# Fitting a nanobody to a MarR family regulator

How does a small antibody domain grip a surface that is oily in some places and charged in others? That was the problem posed by this target, a MarR family winged helix-turn-helix transcriptional regulator from an uncultured Methanobrevibacter species. Its mostly helical site mixed aromatic and aliphatic side chains with lysines, an arginine and glutamates.

Target sequence: MKRAYDDLNPTDLTYLINIFYHQNCSQRDLADLLFVSESNVAQIIKRLERNEYITRTPDERNKSRKIINLTVKGKNTVFMIIKNMYEWEAEFFKDYSSEDVGKFKRMLYEYSQKTINSS

Starting nanobody: QVQLQESGGGLVQPGGSLRLSCAASGDFSDITGVGWYRQAPGHQRELVAVKFDPDTILYTESVKGRFTISRDNARKMVYLQMNSLKPEDTAVYYCNARMEVDKNDFFITDAYWGQGTQVTVSS

In silico complex, binder last:
């Protein structure tokens, strides 16, 4: 990270990126997506909301469901994360073809999935 | 696979405008993110703008309000409208397109790059 916010840890960053990518998700959706308990999600979401990175609003189609979205502060934070990550990636792979990078990324992904599923 | 080709670069005076185009060939419909990067001599490639489906657009601070990214799926095009150009915008501009390997993993994407188009802002 180019700049650290004192009230964010690496897990918080993972949550912010997933909230950005899966807009209008609920706490249950995040628990399913991240393979964690709803209790863990609730703790993190309360902290992120308290620190003004996210908001929760009722879903108009299912009013018992609250949807989670980024604030302006949250969006700016995610942009800095994406910018740093994508610029690092572009520099790291600059001397490799897109084909080779794609093969490497797919092999890495497949390896990690087989390790998870084997346990 | 997606292949990308940029065009529209050139020499302009400060305050001028250019519209960069990026023509895609291949299966553009699977692309979930498009973007523009730029690289000045002696610098690393800098992210300028990115557009993620469905409606999220992000710009680096130095170009906000001056540059506009857009995507035309029917024509398989990505554009960068650049207004109020400054000498510090001088760079090679690269089109980028991304396809997620897994919809649940933002960090793992296939990325496709164009060959770049030169933009020079000089009096």
């Amino acid at each position: 990270m180019k700049r650290a916010y004192d009230d964010l840890n690496p897990t918080d960053l993972t949550y912010l990126i997933n909230i950005f990518y899966h807009q209008n998700c609920s706490q249950r959706d995040l628990a399913d997506l991240l393979f964690v308990s709803e209790s863990n999600v609730a703790q993190i979401i309360k902290r992120l909301e308290r620190n003004e990175y996210i908001t929760r609003t009722p879903d108009e189609r299912n009013k018992s469901r609250k949807i989670i979205n980024l604030t302006v502060k949250g969006k700016n934070t995610v942009f800095m994360i994406i910018k740093n990550m994508y610029e690092w990636e572009a520099e790291f792979f600059k001397d490799y073809s897109s084909e080779d990078v794609g093969k490497f990324k797919r092999m890495l992904y497949e390896y990690s999935q087989k390790t998870i599923n084997s346990s | 696979q997606v292949q990308l080709q940029e065009s529209g670069g050139g020499l302009v005076q400060p305050g001028g405008s250019l519209r960069l185009s990026c023509a895609a060939s291949g299966d553009f419909s699977d692309i979930t993110g498009v973007g523009w990067y730029r690289q000045a001599p002696g610098h690393q490639r800098e992210l300028v703008a990115v557009k993620f489906d469905p409606d999220t657009i992000l710009y680096t601070e130095s170009v906000k309000g001056r540059f506009t990214i857009s995507r035309d799926n029917a024509r398989k095009m990505v554009y960068l409208q650049m207004n109020s150009l400054k000498p510090e915008d001088t760079a090679v501009y690269y089109c980028n397109a991304r396809m997620e390997v897994d919809k649940n993993d933002f960090f793992i994407t296939d990325a496709y790059w164009g060959q770049g188009t030169q933009v020079t802002v000089s009096s």

Every structure and every verdict on binding here was computed rather than measured. Residues are numbered sequentially along each chain, not by an antibody scheme. Each round made replacements in the current lead, the best nanobody up to that point, and was compared with it.

## 1. F52Y, T56V and L58E

We began with F52Y, T56V and L58E in CDR2, and the result was a large predicted loss. All three original residues had rested against target F20, with binder F52 also touching target I82 and Y86, and binder L58 reaching target F79. The variant could not be placed reliably. A charge among those nonpolar groups may have been costly, but the three effects could not be separated.

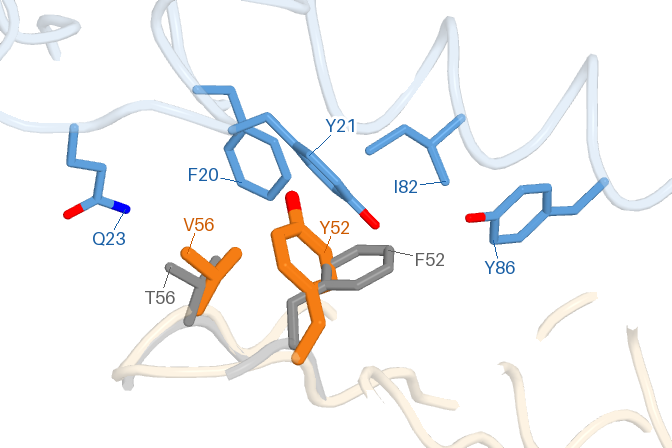
F52Y and T56V overlaid on the earlier pose near target F20, I82 and Y86, with old side chains gray, new ones orange and target residues blue. Each close-up shows one of several predicted models, with close polar atoms joined by dashes; the text goes by what most predictions agree on, which may be fewer bonds.

## 2. L58Y

With L58Y alone, predicted binding was weaker. The tyrosine kept target F79 but exchanged F20 for K83, and the nanobody shifted. CDR3 found new hydrogen bonds, while binder E100 lost its bond to target Y21 and binder F52 left target Y86. The cost may have come from that wider rearrangement.

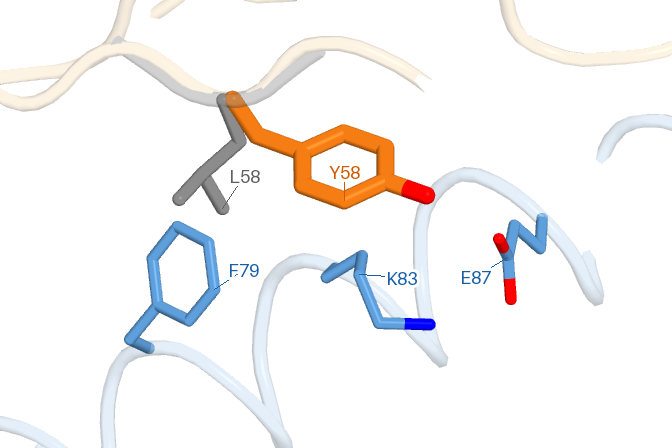
L58Y beside target F79, K83 and E87, with the old binder overlaid on the new pose.

## 3. T56D

T56D left predicted binding essentially unchanged. Like the threonine, this CDR2 aspartate lay against target F20, and it added a salt bridge to target K75. Why no gain? A charged group gives up water to pair, which may have cancelled the benefit.

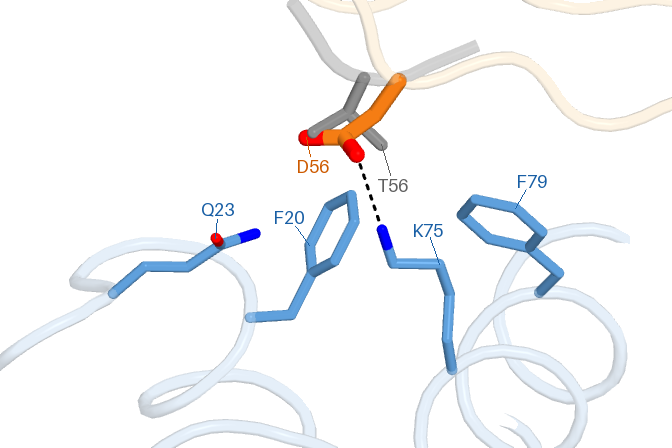
T56D near target F20, Q23, K75 and F79.

## 4. K103L

K103L, in CDR3, was predicted to diminish binding. The lysine had no consistent partner, whereas the leucine reached target I17. But the pose moved, separating binder V101 and D102 from target Y109, and binder F106 from target Y21. The new nonpolar contact apparently did not repay those losses, and we still had the starting design as the current lead.

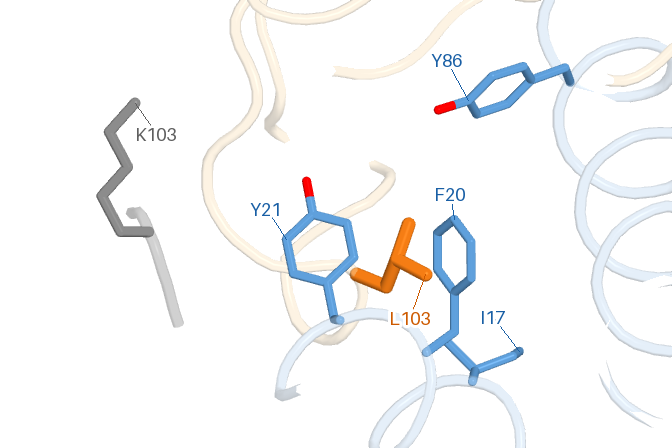
K103L near target I17, F20 and Y21, with the old binder overlaid on the new pose.

## 5. D102E

Next came D102E, also in CDR3, and the modelled interface improved. The aspartate had both leaned on target Y109 and hydrogen-bonded to it. Glutamate, one methylene longer, kept only the packing, so the contacts did not explain the gain. This variant became the current lead.

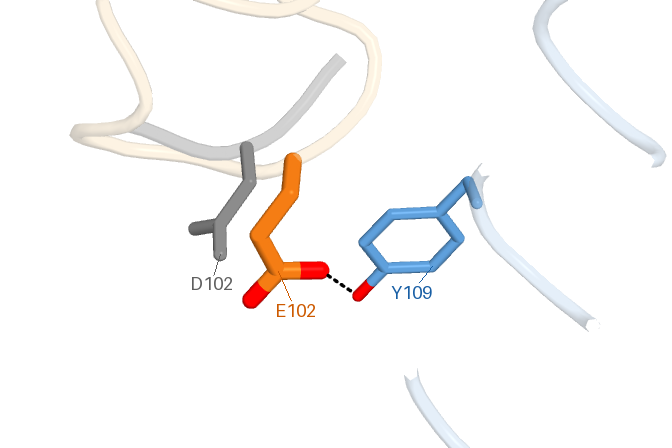
D102E beside target Y109.

## 6. F52L

Predicted binding was reduced by F52L. The CDR2 phenylalanine had sat among target F20, I82 and Y86, but leucine only grazed Y21 and Y86. Binder T56 also lost a hydrogen bond it had been making to target Q23. Being hydrophobic seemed insufficient here, perhaps because leucine lacks the ring's reach and flat face.

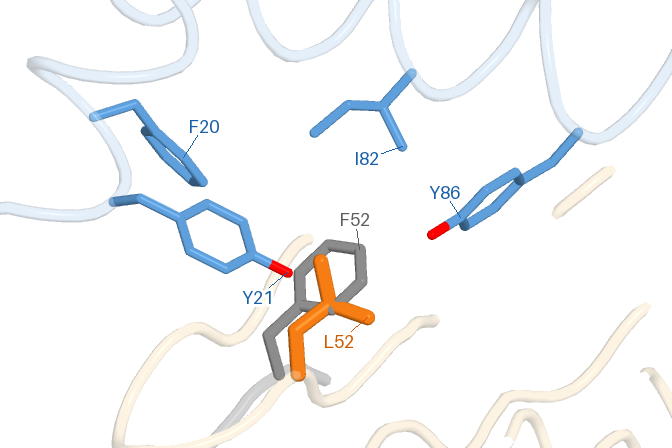
F52L among target F20, Y21, I82 and Y86.

## 7. F106E

F106E brought a large predicted loss. This CDR3 phenylalanine had covered target I17, Y21, I82 and M85, and with glutamate no dependable pose emerged. A plausible reason was the price of pushing a carboxylate into a greasy patch with no positive partner.

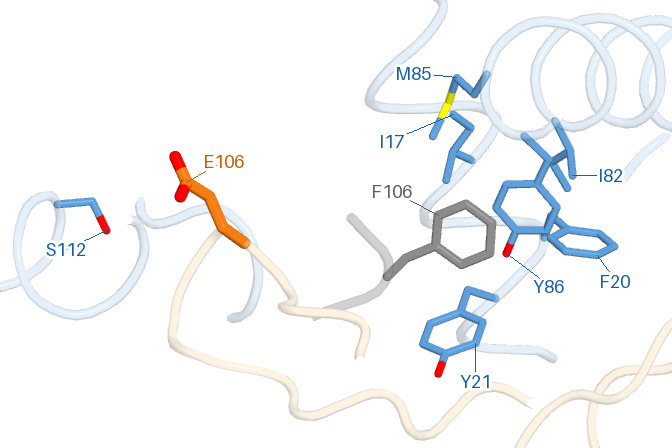
F106E overlaid on the earlier pose near target I17, Y21, I82 and M85.

## 8. P54N, T56E and I108L

Together, P54N, T56E and I108L were predicted to boost binding. In CDR2, proline had only brushed target Q23, while asparagine hydrogen-bonded to the backbone of target F20. The glutamate kept threonine's contacts with target F20 and Q23 and added a salt bridge to K75. In CDR3, leucine stayed on target Y109 and also reached K105.

Nearby, binder D53 gained a hydrogen bond to target Y21, and binder L58 moved from target F20 to I82. No single replacement could take the credit, and all three entered the current lead.

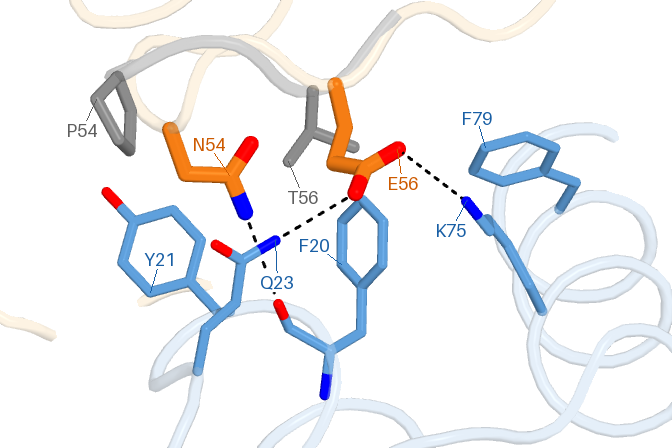
T56E and P54N near target F20, Q23 and K75.

## 9. I57L, L58I and R98E

With I57L, L58I and R98E, the modelled interface deteriorated sharply. In CDR2, position 57 lost a marginal touch on target F79, and position 58 kept both F79 and I82. In CDR3, the arginine had lain on target Y86 and paired with target E89. Glutamate gave up that salt bridge and scarcely met Y86. Charge reversal was thus the likeliest culprit, though it was never tested alone.

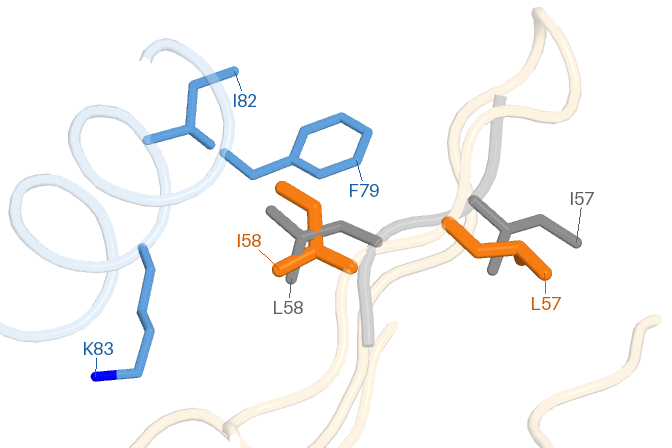
L58I and I57L near target F79, I82 and K83.

## 10. L58W

L58W made no appreciable difference to predicted binding. Tryptophan held target F79 and traded I82 for K83, whose long carbon chain can lie against a ring. Binder F52 picked up target Y21 and F79, while binder D53 lost its bond to Y21. There seemed to be room for bulk, but no reward.

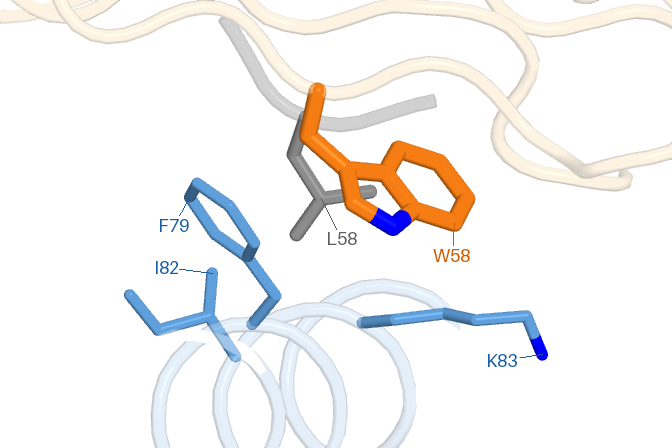
L58W beside target F79, I82 and K83.

## 11. L58F, E102D and F106P

After L58F, E102D and F106P, predicted binding was about the same. The new phenylalanine exchanged target I82 for K83 while keeping F79, and the restored aspartate regained its hydrogen bond to target Y109. Proline gave up the old ring's hold on target I17, Y21 and I82, only skimming I17 and N18. Opposing effects could have been hidden within the trio.

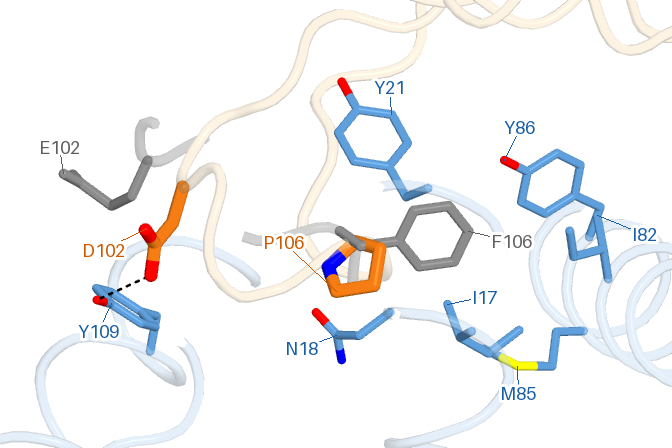
F106P and E102D near target I17, N18, Y21 and Y109.

## 12. L58F

On its own, L58F gave neither a predicted gain nor a loss. The ring lay on target F79 and K83 in place of leucine's F79 and I82. Tyrosine had made the same contacts in round 2, but in an earlier lead and with a shifted pose, so we could not simply blame its hydroxyl for that result.

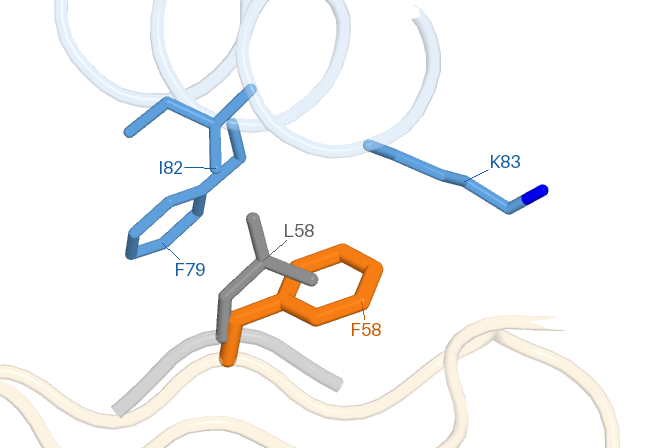
L58F beside target F79, I82 and K83.

## 13. F107P

The modelled interface held steady with F107P. This CDR3 phenylalanine had touched target I17 and M85, and proline kept only M85. Binder D53 lost its bond to target Y21 as binder F52 moved against that ring. A small nonpolar residue appeared sufficient here.

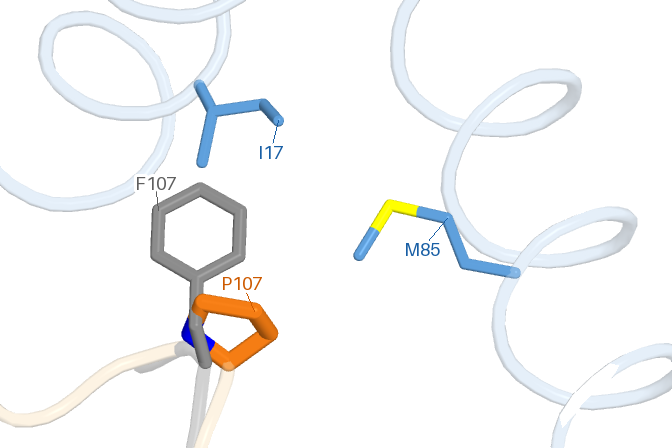
F107P beside target I17 and M85.

## 14. F52E

Predicted binding was far weaker with F52E. Glutamate hydrogen-bonded to target Y21 and Y86, but abandoned phenylalanine's packing on F20, I82 and Y86, and binder D53 lost its own bond to Y21. Taken with F52L, this suggested that the cluster favored an aromatic ring, and that hydrogen bonds were a poor substitute.

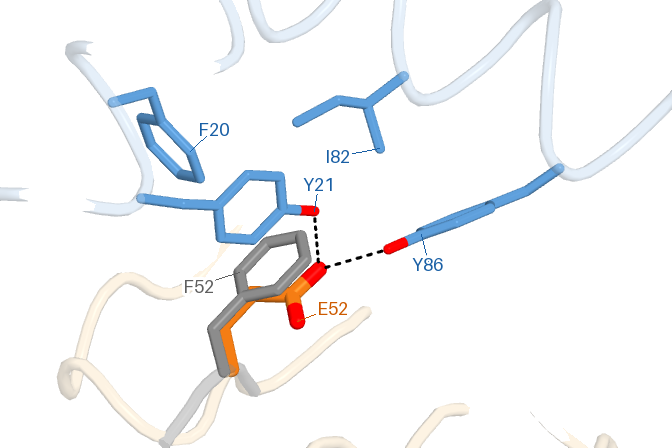
F52E among target F20, Y21, I82 and Y86.

## 15. F106P

F106P alone left predicted binding much as it was. Of phenylalanine's partners, target I17, Y21 and I82, proline retained only Y21, and the bond from binder D53 to Y21 disappeared. Since this lead could spare the ring, the trouble with glutamate in round 7 had probably been its charge.

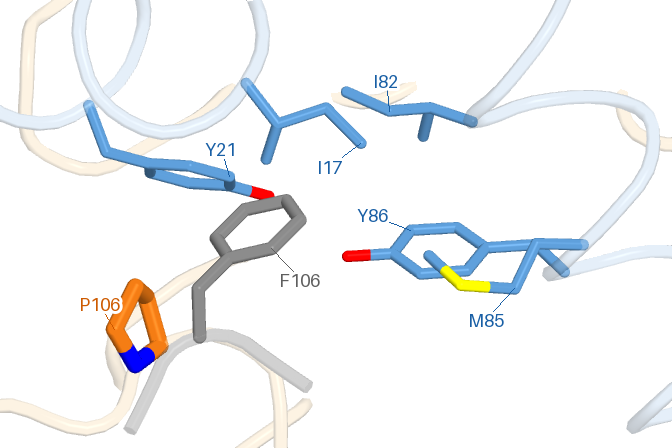
F106P near target I17, Y21 and I82.

## 16. L58T, D105E and F106L

The combination L58T, D105E and F106L produced a predicted loss. Threonine kept target F79, and leucine kept target I17 and Y21, but both let go of I82. In CDR3, glutamate settled against target Y109, which aspartate had hardly reached. Thinner cover over I82 may have mattered, although F106P and L58F had each surrendered that contact without harm. The current lead remained the one from round 8.

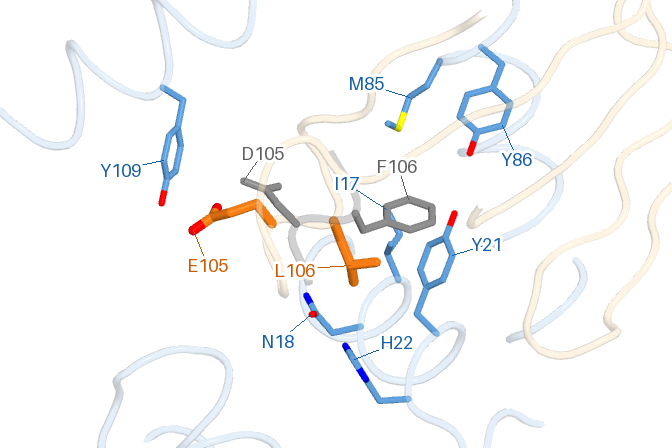
F106L and D105E near target I17, Y21 and Y109.

## 17. D110Y

D110Y, in CDR3, gave a predicted gain. The aspartate had formed a salt bridge with target R106, whereas tyrosine lay across target S98, V101 and G102. Glycine leaves a helix surface open, so a flat ring may have fitted closely enough to outweigh the lost ion pair.

Contacts also changed elsewhere: binder L47 and F106 gained target Y86 as binder Y37 and V50 left it, and binder N104 reached target H22. The replacement was kept.

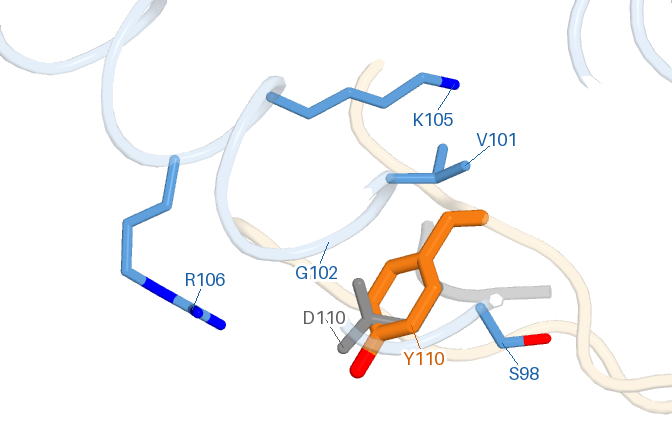
D110Y near target S98, V101, G102 and R106.

## The resulting design

The best design overall carried P54N, T56E, D102E, I108L and D110Y. Its interface was modelled with confidence, and predicted binding was far stronger than at the start.

Final nanobody: QVQLQESGGGLVQPGGSLRLSCAASGDFSDITGVGWYRQAPGHQRELVAVKFDNDEILYTESVKGRFTISRDNARKMVYLQMNSLKPEDTAVYYCNARMEVEKNDFFLTYAYWGQGTQVTVSS

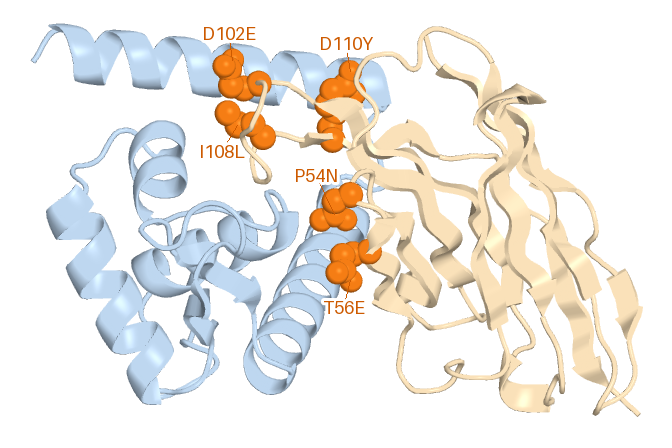
The whole final complex, with the target pale blue, the binder pale orange and side chains that differ from the start as orange spheres.

## What this target wants

The predictions favored nonpolar cover over the target's aromatic and aliphatic center. Binder position 52, against target F20 and I82, did best as phenylalanine. Position 106, over target I17, Y21 and M85, accepted phenylalanine or proline, as did neighboring 107. Position 58, on target F79, was well served by leucine, and larger rings added nothing.

Around that center, the predictions favored tyrosine at binder 110 on target S98, V101 and G102, and glutamate at 102 against target Y109. Binder N54, E56 and L108 helped as a set, meeting the target's F20 backbone, K75 and K105 respectively. Binder R98, paired with target E89, looked worth preserving, though the evidence came from a combined change.

The clearest things to avoid were glutamate at binder 52 or 106, followed by leucine at 52 or 103 and, in the starting design, tyrosine at 58. An extra hydrogen bond or salt bridge did not by itself promise stronger predicted binding, least of all when it displaced packing in the aromatic center.